Student: The target is a SPIN-DOC-like zinc-finger domain-containing protein from Aphidinae, possibly just one domain of it.

Target sequence: MNVSKKRKIDSECRVFQHKWINQYFVIENKGKVMCLVCRELISVLKEYNIKWHYESKHKVKYDSLYGQLREIEVNKLQ

Starting minibinder, 86 residues: SLLDLSGLSPRERRVLLEIAAAIERLIEEEGEIEEVTDEFMDRVFDAMSQIFRDNAFTEGYEIVMDRVRQYLVRRLGPAFEDFVNN

Predicted structure:
Amino acid sequence: MNVSKKRKIDSECRVFQHKWINQYFVIENKGKVMCLVCRELISVLKEYNIKWHYESKHKVKYDSLYGQLREIEVNKLQ
Amino acid sequence: SLLDLSGLSPRERRVLLEIAAAIERLIEEEGEIEEVTDEFMDRVFDAMSQIFRDNAFTEGYEIVMDRVRQYLVRRLGPAFEDFVNN
């Protein structure tokens, strides 16, 4: 019973997670997710889609930014 | 073929082949995949990340990951499409 069916629950409750902002350089905009780096919209509000976008397109440039420097860059791109 | 190797450097091709082999091992370990789960995809991400690190891979992430996604679509069909879109 305690084993979560994460995909099903996430799909039903699609809730933007604040931690994704610094993790993946995204914000929620009008019920969708927007990448702060390239401004592309991610129509499915789901971590997999957001993570895949970041890893494939932006990981090389942004993974070296940590802590406060990463937060500063997020704020700059907003 | 499910795996599109066209337009890849030799290094990109080797890395993509390693990732596809790792995905096939993960699928075999699952036995019967009725739905794609977050846990399964976490394992795919982990395997991919490890393979990139082991090969000192620093360029070509976008094209290689695009081919991995294409492979997952072709290999897992509606189960993967449902996961991505819902």
């Amino acid at each position: 019973m305690n084993v979560s069916k994460k995909r099903k629950i996430d799909s039903e409750c699609r809730v933007f997670q604040h931690k994704w902002i610094n993790q993946y350089f995204v914000i929620e905009n009008k019920g969708k997710v927007m990448c702060l780096v390239c401004r592309e919209l991610i129509s499915v509000l789901k971590e997999y889609n957001i993570k895949w976008h970041y890893e494939s397109k932006h990981k090389v440039k942004y993974d070296s930014l940590y802590g406060q420097l990463r937060e500063i860059e997020v704020n700059k791109l907003q | 073929s499910l795996l599109d190797l066209s337009g890849l450097s030799p290094r990109e091709r080797r890395v993509l082949l390693e990732i596809a082999a790792a995905i096939e091992r993960l699928i075999e370990e699952e036995g019967e995949i009725e739905e794609v789960t977050d846990e399964f995809m976490d394992r795919v991400f982990d395997a991919m990340s490890q393979i990139f690190r082991d090969n000192a891979f620093t360029e070509g992430y976008e094209i290689v990951m695009d081919r991995v996604r294409q492979y997952l679509v072709r290999r897992l069909g509606p189960a993967f499409e449902d996961f991505v879109n819902n």

How does the binder sit?

Tutor: Its second, third and fourth helices meet a largely helical site. Binder Met41, Phe45, Phe83 and Val84 gather around target Tyr48, while binder Phe45, Met48, Met65, Val68 and Arg69 surround target Trp52. Binder Glu62 forms a salt bridge with target Lys57. Every structure and binding outcome here is computed, not measured.

Student: Each trial modifies the current lead, initially this design. Binder Met48 and Val68 both rest on target Trp52. How does M48G+V68G look for binding?

Tutor: Poor; predicted binding deteriorates sharply. Neither glycine keeps steady contact, and the binder shifts. Uncovering the indole ring and loosening two helices could both contribute.

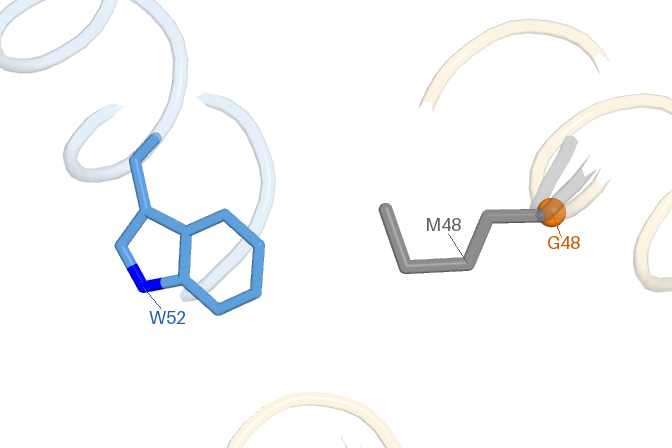
M48G beside target Trp52, with the old side chain gray, the new residue orange and the target blue. Only one of the repeated predictions is pictured each time, with dashes for its possible hydrogen bonds; the description keeps to bonds found in a majority of the models.

Student: Binder Met65 lies against target Trp52, Glu55 and Ser56. What would you anticipate from M65N?

Tutor: A large decline in predicted binding, with no reliable placement of the binder. Short, polar asparagine probably cannot replace methionine's nonpolar cover.

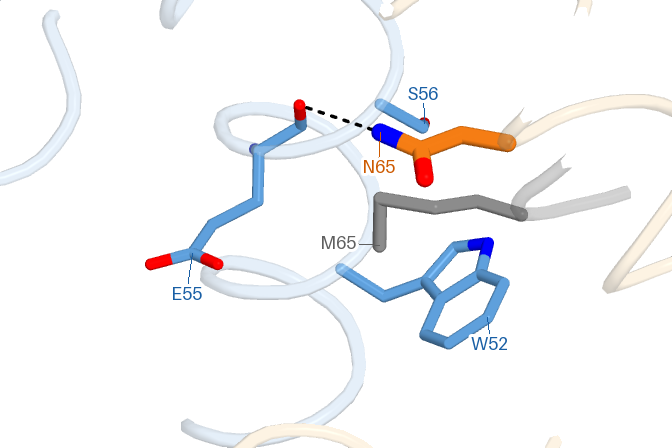
M65N with target Trp52, Glu55 and Ser56.

Student: Binder Asp38 grazes target Lys46. Does the D38K variant hold on more tightly?

Tutor: Seemingly not; its modelled grip loosens. Lys38 finds no steady partner, and its positive charge may be repelled by the target's nearby basic residues.

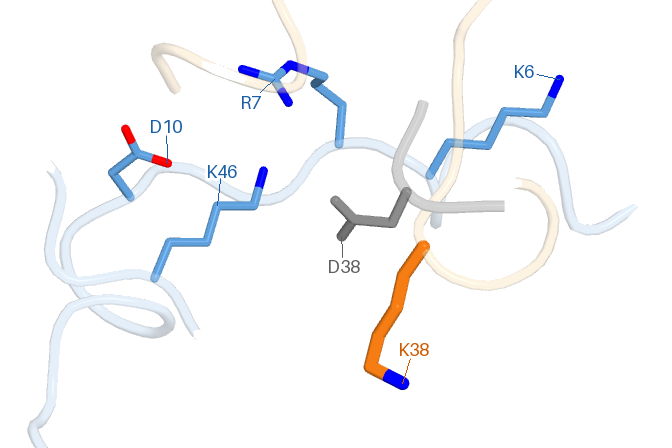
D38K with target Lys6, Arg7, Asp10 and Lys46.

Student: Does M48K, replacing a methionine on target Trp52, weaken or strengthen the grip?

Tutor: It is predicted to weaken it. The lysine leaves Trp52 and only brushes target Glu55, while binder Phe45 and Val84 lose their packing against target Tyr48. Charge seems ill suited to this nonpolar spot.

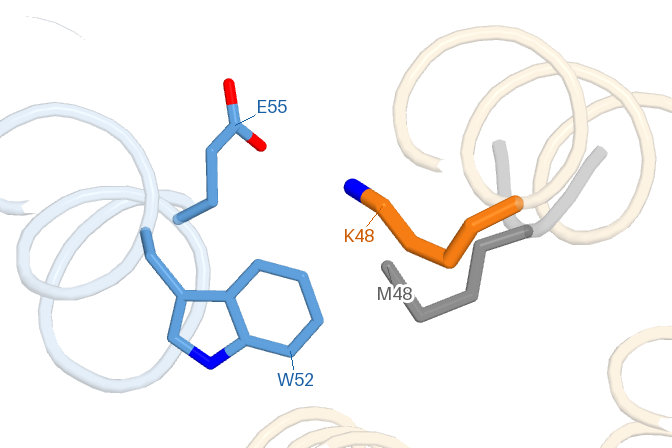
M48K with target Trp52 and Glu55.

Student: How does M48H look at that same contact with target Trp52?

Tutor: Poor; computed binding deteriorates greatly. Histidine still meets Trp52, and binder Leu72 joins it, so the contacts alone don't explain this. Perhaps a rigid, polar ring fits less well than flexible methionine.

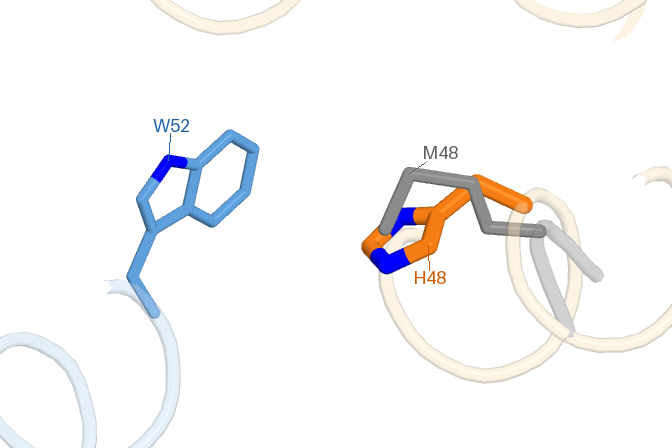
M48H beside target Trp52.

Student: Binder Arg69 also leans on target Trp52. What would you expect from R69K?

Tutor: Essentially no predicted change. Lysine keeps the contact, presumably because it offers a similarly long, positively charged side chain.

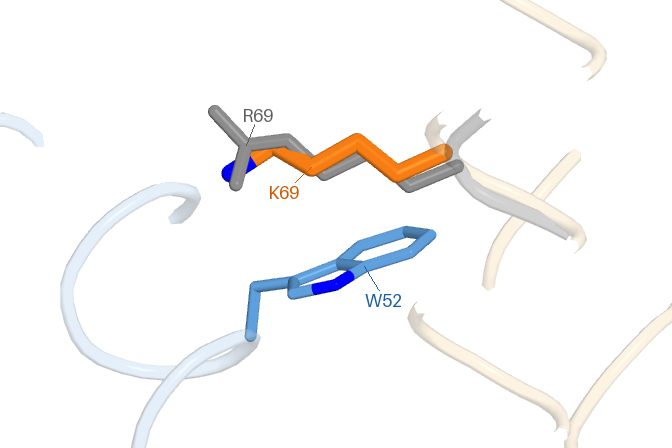
R69K beside target Trp52.

Student: Binder Met41 and Val84 touch target Tyr48, and Val84 makes a backbone hydrogen bond to target Asn49. Does M41K+V84Q hold more tightly?

Tutor: Seemingly not; its predicted grip loosens greatly. The binder sits differently, and neither new residue keeps steady contact. Polar groups probably suit the tyrosine's surroundings poorly, though the two effects can't be separated.

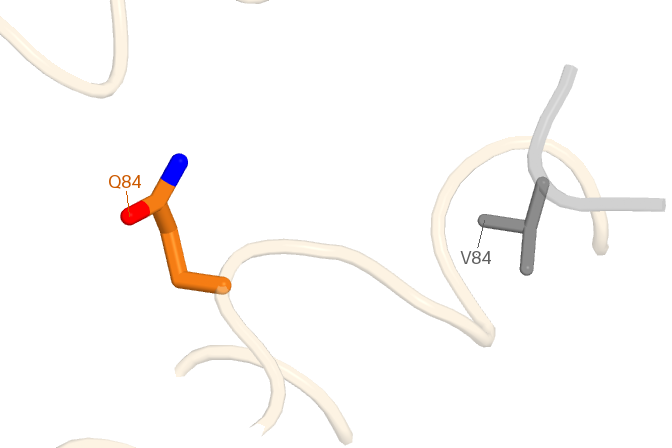
V84Q, with the old binder laid onto the new pose and no target residue near enough to draw.

Student: Binder Phe45 contacts target Tyr48, Lys51 and Trp52; binder Met65 contacts target Trp52, Glu55 and Ser56. Does F45M+M65F weaken or strengthen the grip?

Tutor: It strengthens the predicted grip, and this becomes the current lead. Both positions keep their partners. Exchanging ring and flexible chain may improve the fit around Trp52, but neither substitution can be credited alone.

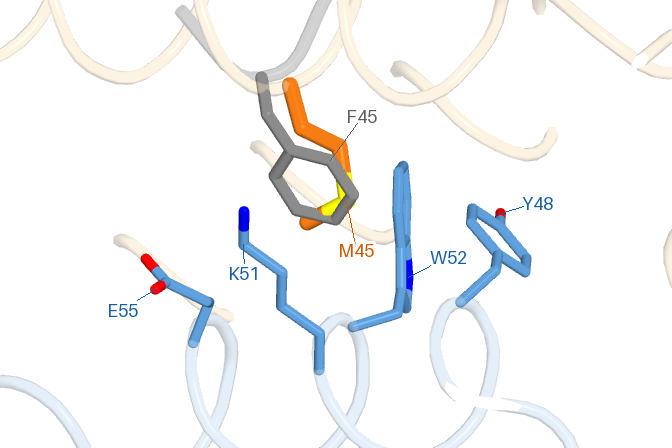
F45M with target Tyr48, Lys51, Trp52 and Glu55.

Student: With binder Met41 resting on target Tyr48, how does M41S look?

Tutor: Poor; predicted binding falls steeply, and no dependable binding arrangement emerges. Serine is probably too short and polar to cover the tyrosine.

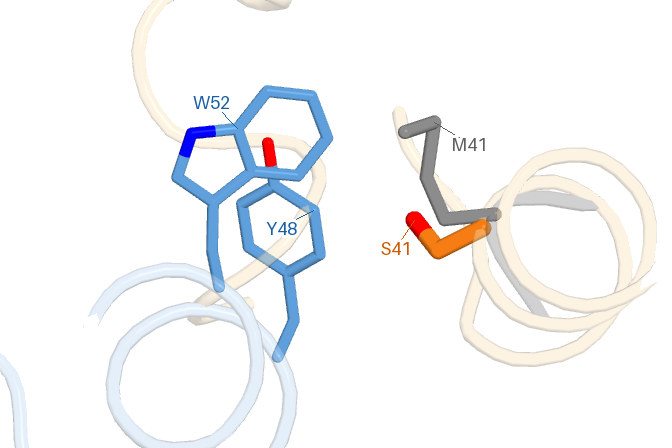
M41S laid onto the earlier design's pose, with target Tyr48 and Trp52.

Student: Binder Met45 spans target Tyr48, Lys51 and Trp52. Binder Glu62 pairs with target Lys57 and shares a backbone hydrogen bond with target Ser56. What would you anticipate from M45I+E62G?

Tutor: A large computed decline. Isoleucine keeps all those partners, but glycine loses both bonds and merely skims Ser56. That loss is a plausible cause, although isoleucine's branching could matter too.

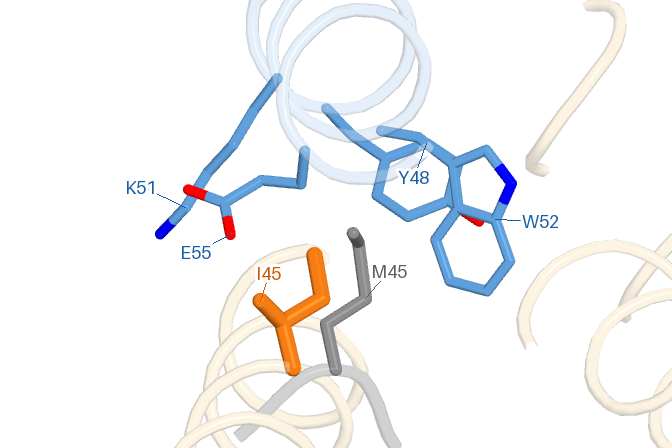
M45I with target Tyr48, Lys51, Trp52 and Glu55.

Student: Binder Met48 covers target Trp52, while binder Phe80 lightly brushes target Tyr48. Does M48V+F80L hold more tightly?

Tutor: Seemingly not; the predicted grip is far looser and the binder's placement uncertain. Valine may lack methionine's reach, and leucine may alter packing within the binder.

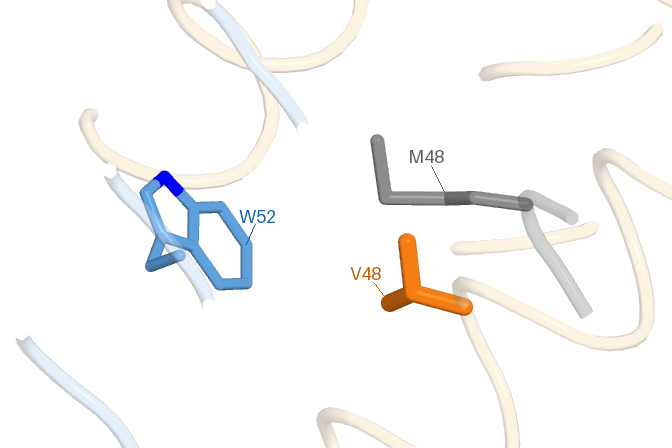
M48V beside target Trp52.

Student: Binder Met48 and Phe65 share target Trp52, with Phe65 also on target Glu55 and Ser56. Does M48I+F65W weaken or strengthen the grip?

Tutor: It weakens it greatly in the prediction. Both keep their partners and binder Leu72 reaches Trp52, but binder Glu62 loses its backbone bond to Ser56. A larger ring or a branched neighbor might distort the fit.

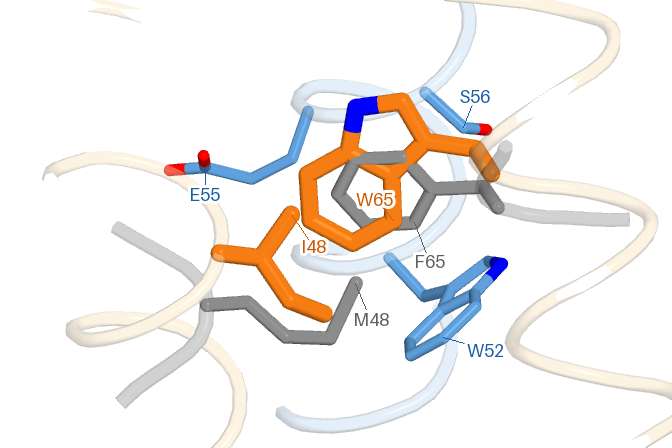
M48I+F65W with target Trp52, Glu55 and Ser56.

Student: Binder Ser49 only just reaches target Glu55. How does S49L look?

Tutor: Poor; modelled binding deteriorates. Leucine settles against target Glu55 and Lys59, but binder Met45 comes off target Tyr48. Added bulk at the edge may cost a more useful central contact.

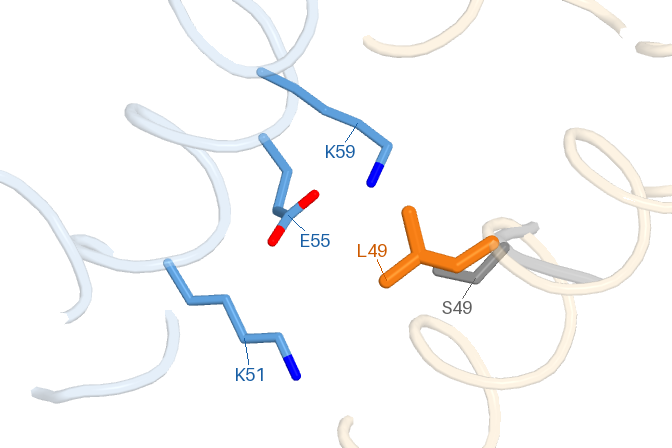
S49L with target Lys51, Glu55 and Lys59.

Student: Binder Phe65 covers target Trp52, Glu55 and Ser56. Binder Phe83 lies against target Lys46 and Tyr48, with a backbone hydrogen bond to Lys46. What would you expect from F65M+F83L?

Tutor: A large predicted decline. Met65 keeps those partners, but the binder shifts, and Leu83 leaves Lys46 for target Tyr48, Asn49 and Trp52. Despite new contacts elsewhere, binder Met45 loses Tyr48 and binder Val84 its bond to Asn49. Either phenylalanine may help fix the orientation.

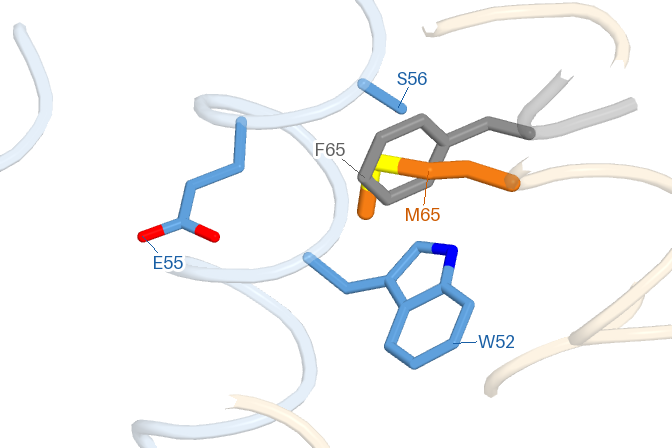
F65M with target Trp52, Glu55 and Ser56.

Student: Binder Phe65 and Val68 both flank target Trp52. Does F65K+V68A hold more tightly?

Tutor: Seemingly not; its computed grip loosens greatly. Lysine touches Trp52 and forms a salt bridge with target Glu55, but alanine makes no steady contact, and binder Glu62 loses its bond to target Ser56. The new charge pair apparently cannot repay the lost nonpolar packing.

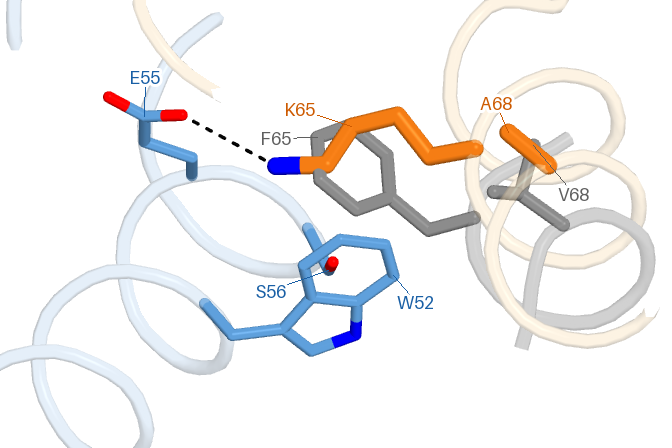
F65K+V68A with target Trp52, Glu55 and Ser56.

Student: Does R69H, replacing the arginine against target Trp52, weaken or strengthen the grip?

Tutor: It strengthens the predicted grip and joins F45M+M65F in the current lead. Histidine hardly touches Trp52, so contacts don't explain the gain. Since lysine changed little earlier, a shorter or mostly neutral side chain may be preferable.

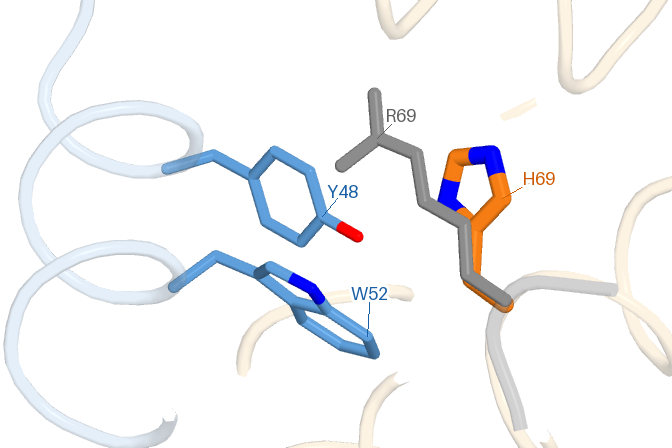
R69H with target Tyr48 and Trp52.

Student: In this lead, binder Val84 makes a backbone hydrogen bond to target Asn49. How does V84L look?

Tutor: Poor; predicted binding deteriorates. Leucine keeps the bond and adds contact with target Tyr48, but the binder shifts, perhaps to accommodate the longer side chain.

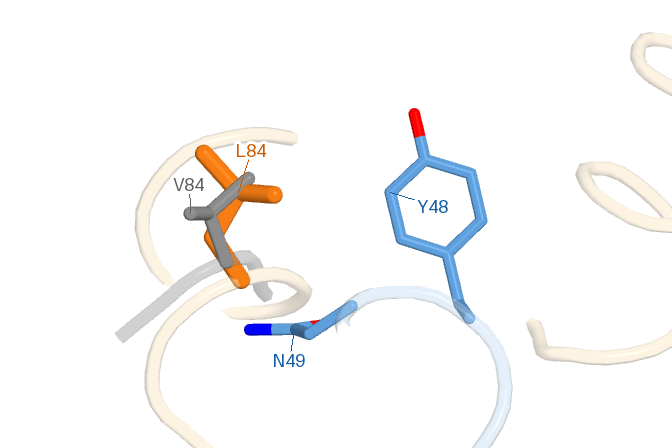
V84L with target Tyr48 and Asn49.

Student: Binder Glu39 forms a salt bridge with target Lys5, and binder Met41 sits on target Tyr48. What would you anticipate from E39Q+M41F?

Tutor: A large modelled decline. Glutamine loses Lys5; phenylalanine stays on Tyr48, but binder Met45 no longer packs there. The missing charge, crowding by the ring, or both could be responsible.

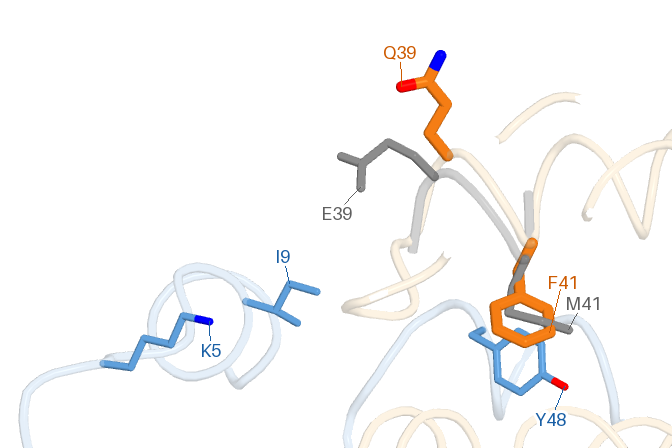
E39Q+M41F with target Lys5, Ile9 and Tyr48.

Student: Binder Tyr61 rests on target Lys59 and Val60, and binder Phe80 grazes target Tyr48. Does Y61A+F80Y hold more tightly?

Tutor: Seemingly not; its predicted grip stays similar, so the lead stands. Alanine only brushes target Ser56, and binder Glu62 loses its backbone bond there, while Tyr80 packs against and hydrogen bonds to Tyr48. Gains and losses may cancel.

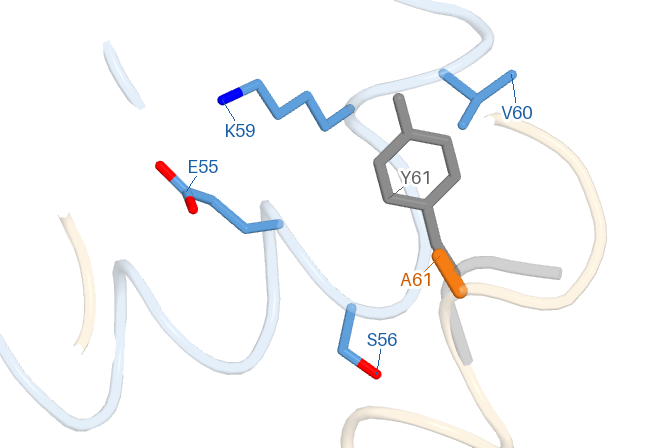
Y61A with target Glu55, Ser56, Lys59 and Val60.

Student: Which design comes out best overall?

Tutor: The one carrying F45M+M65F+R69H. Its predicted binding is far better than the starting design's, with a confidently modelled interface.

Final sequence: SLLDLSGLSPRERRVLLEIAAAIERLIEEEGEIEEVTDEFMDRVMDAMSQIFRDNAFTEGYEIVFDRVHQYLVRRLGPAFEDFVNN

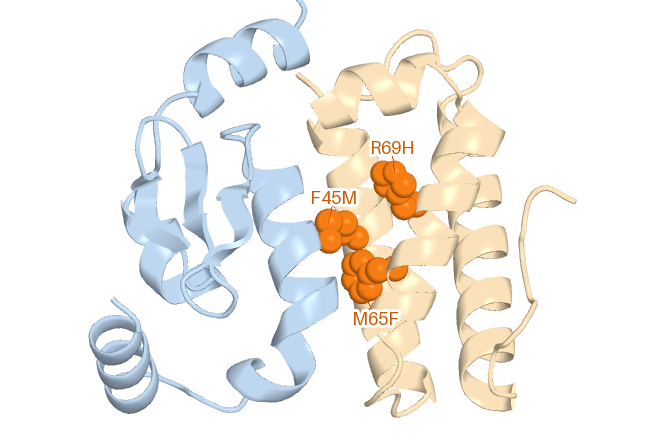
The final complex, target pale blue and binder pale orange, with side chains differing from the start as orange spheres.

Student: So what does this target want from a binder?

Tutor: The predictions favor closely fitted nonpolar cover for target Tyr48 and Trp52. On the binder, that means flexible methionines at 41 and 48, Met45 together with aromatic Phe65, and compact valine at 84. Val68 and Phe83 look worth keeping, though neither was changed alone. Histidine is preferred to arginine or lysine at 69.

Around that core, they favor acidic binder residues facing target lysines, Glu39 by Lys5 and Glu62 by Lys57, although that evidence comes from paired substitutions. The binder's backbone hydrogen bonds to target Arg14, Lys46, Asn49 and Ser56 complete the modelled interface.

They argue against shrinking the core side chains or making them polar, placing lysine at binder position 38, and introducing leucine at 49 or 84. An extra contact appears to be worth little if it disturbs the fit around the target's tyrosine and tryptophan.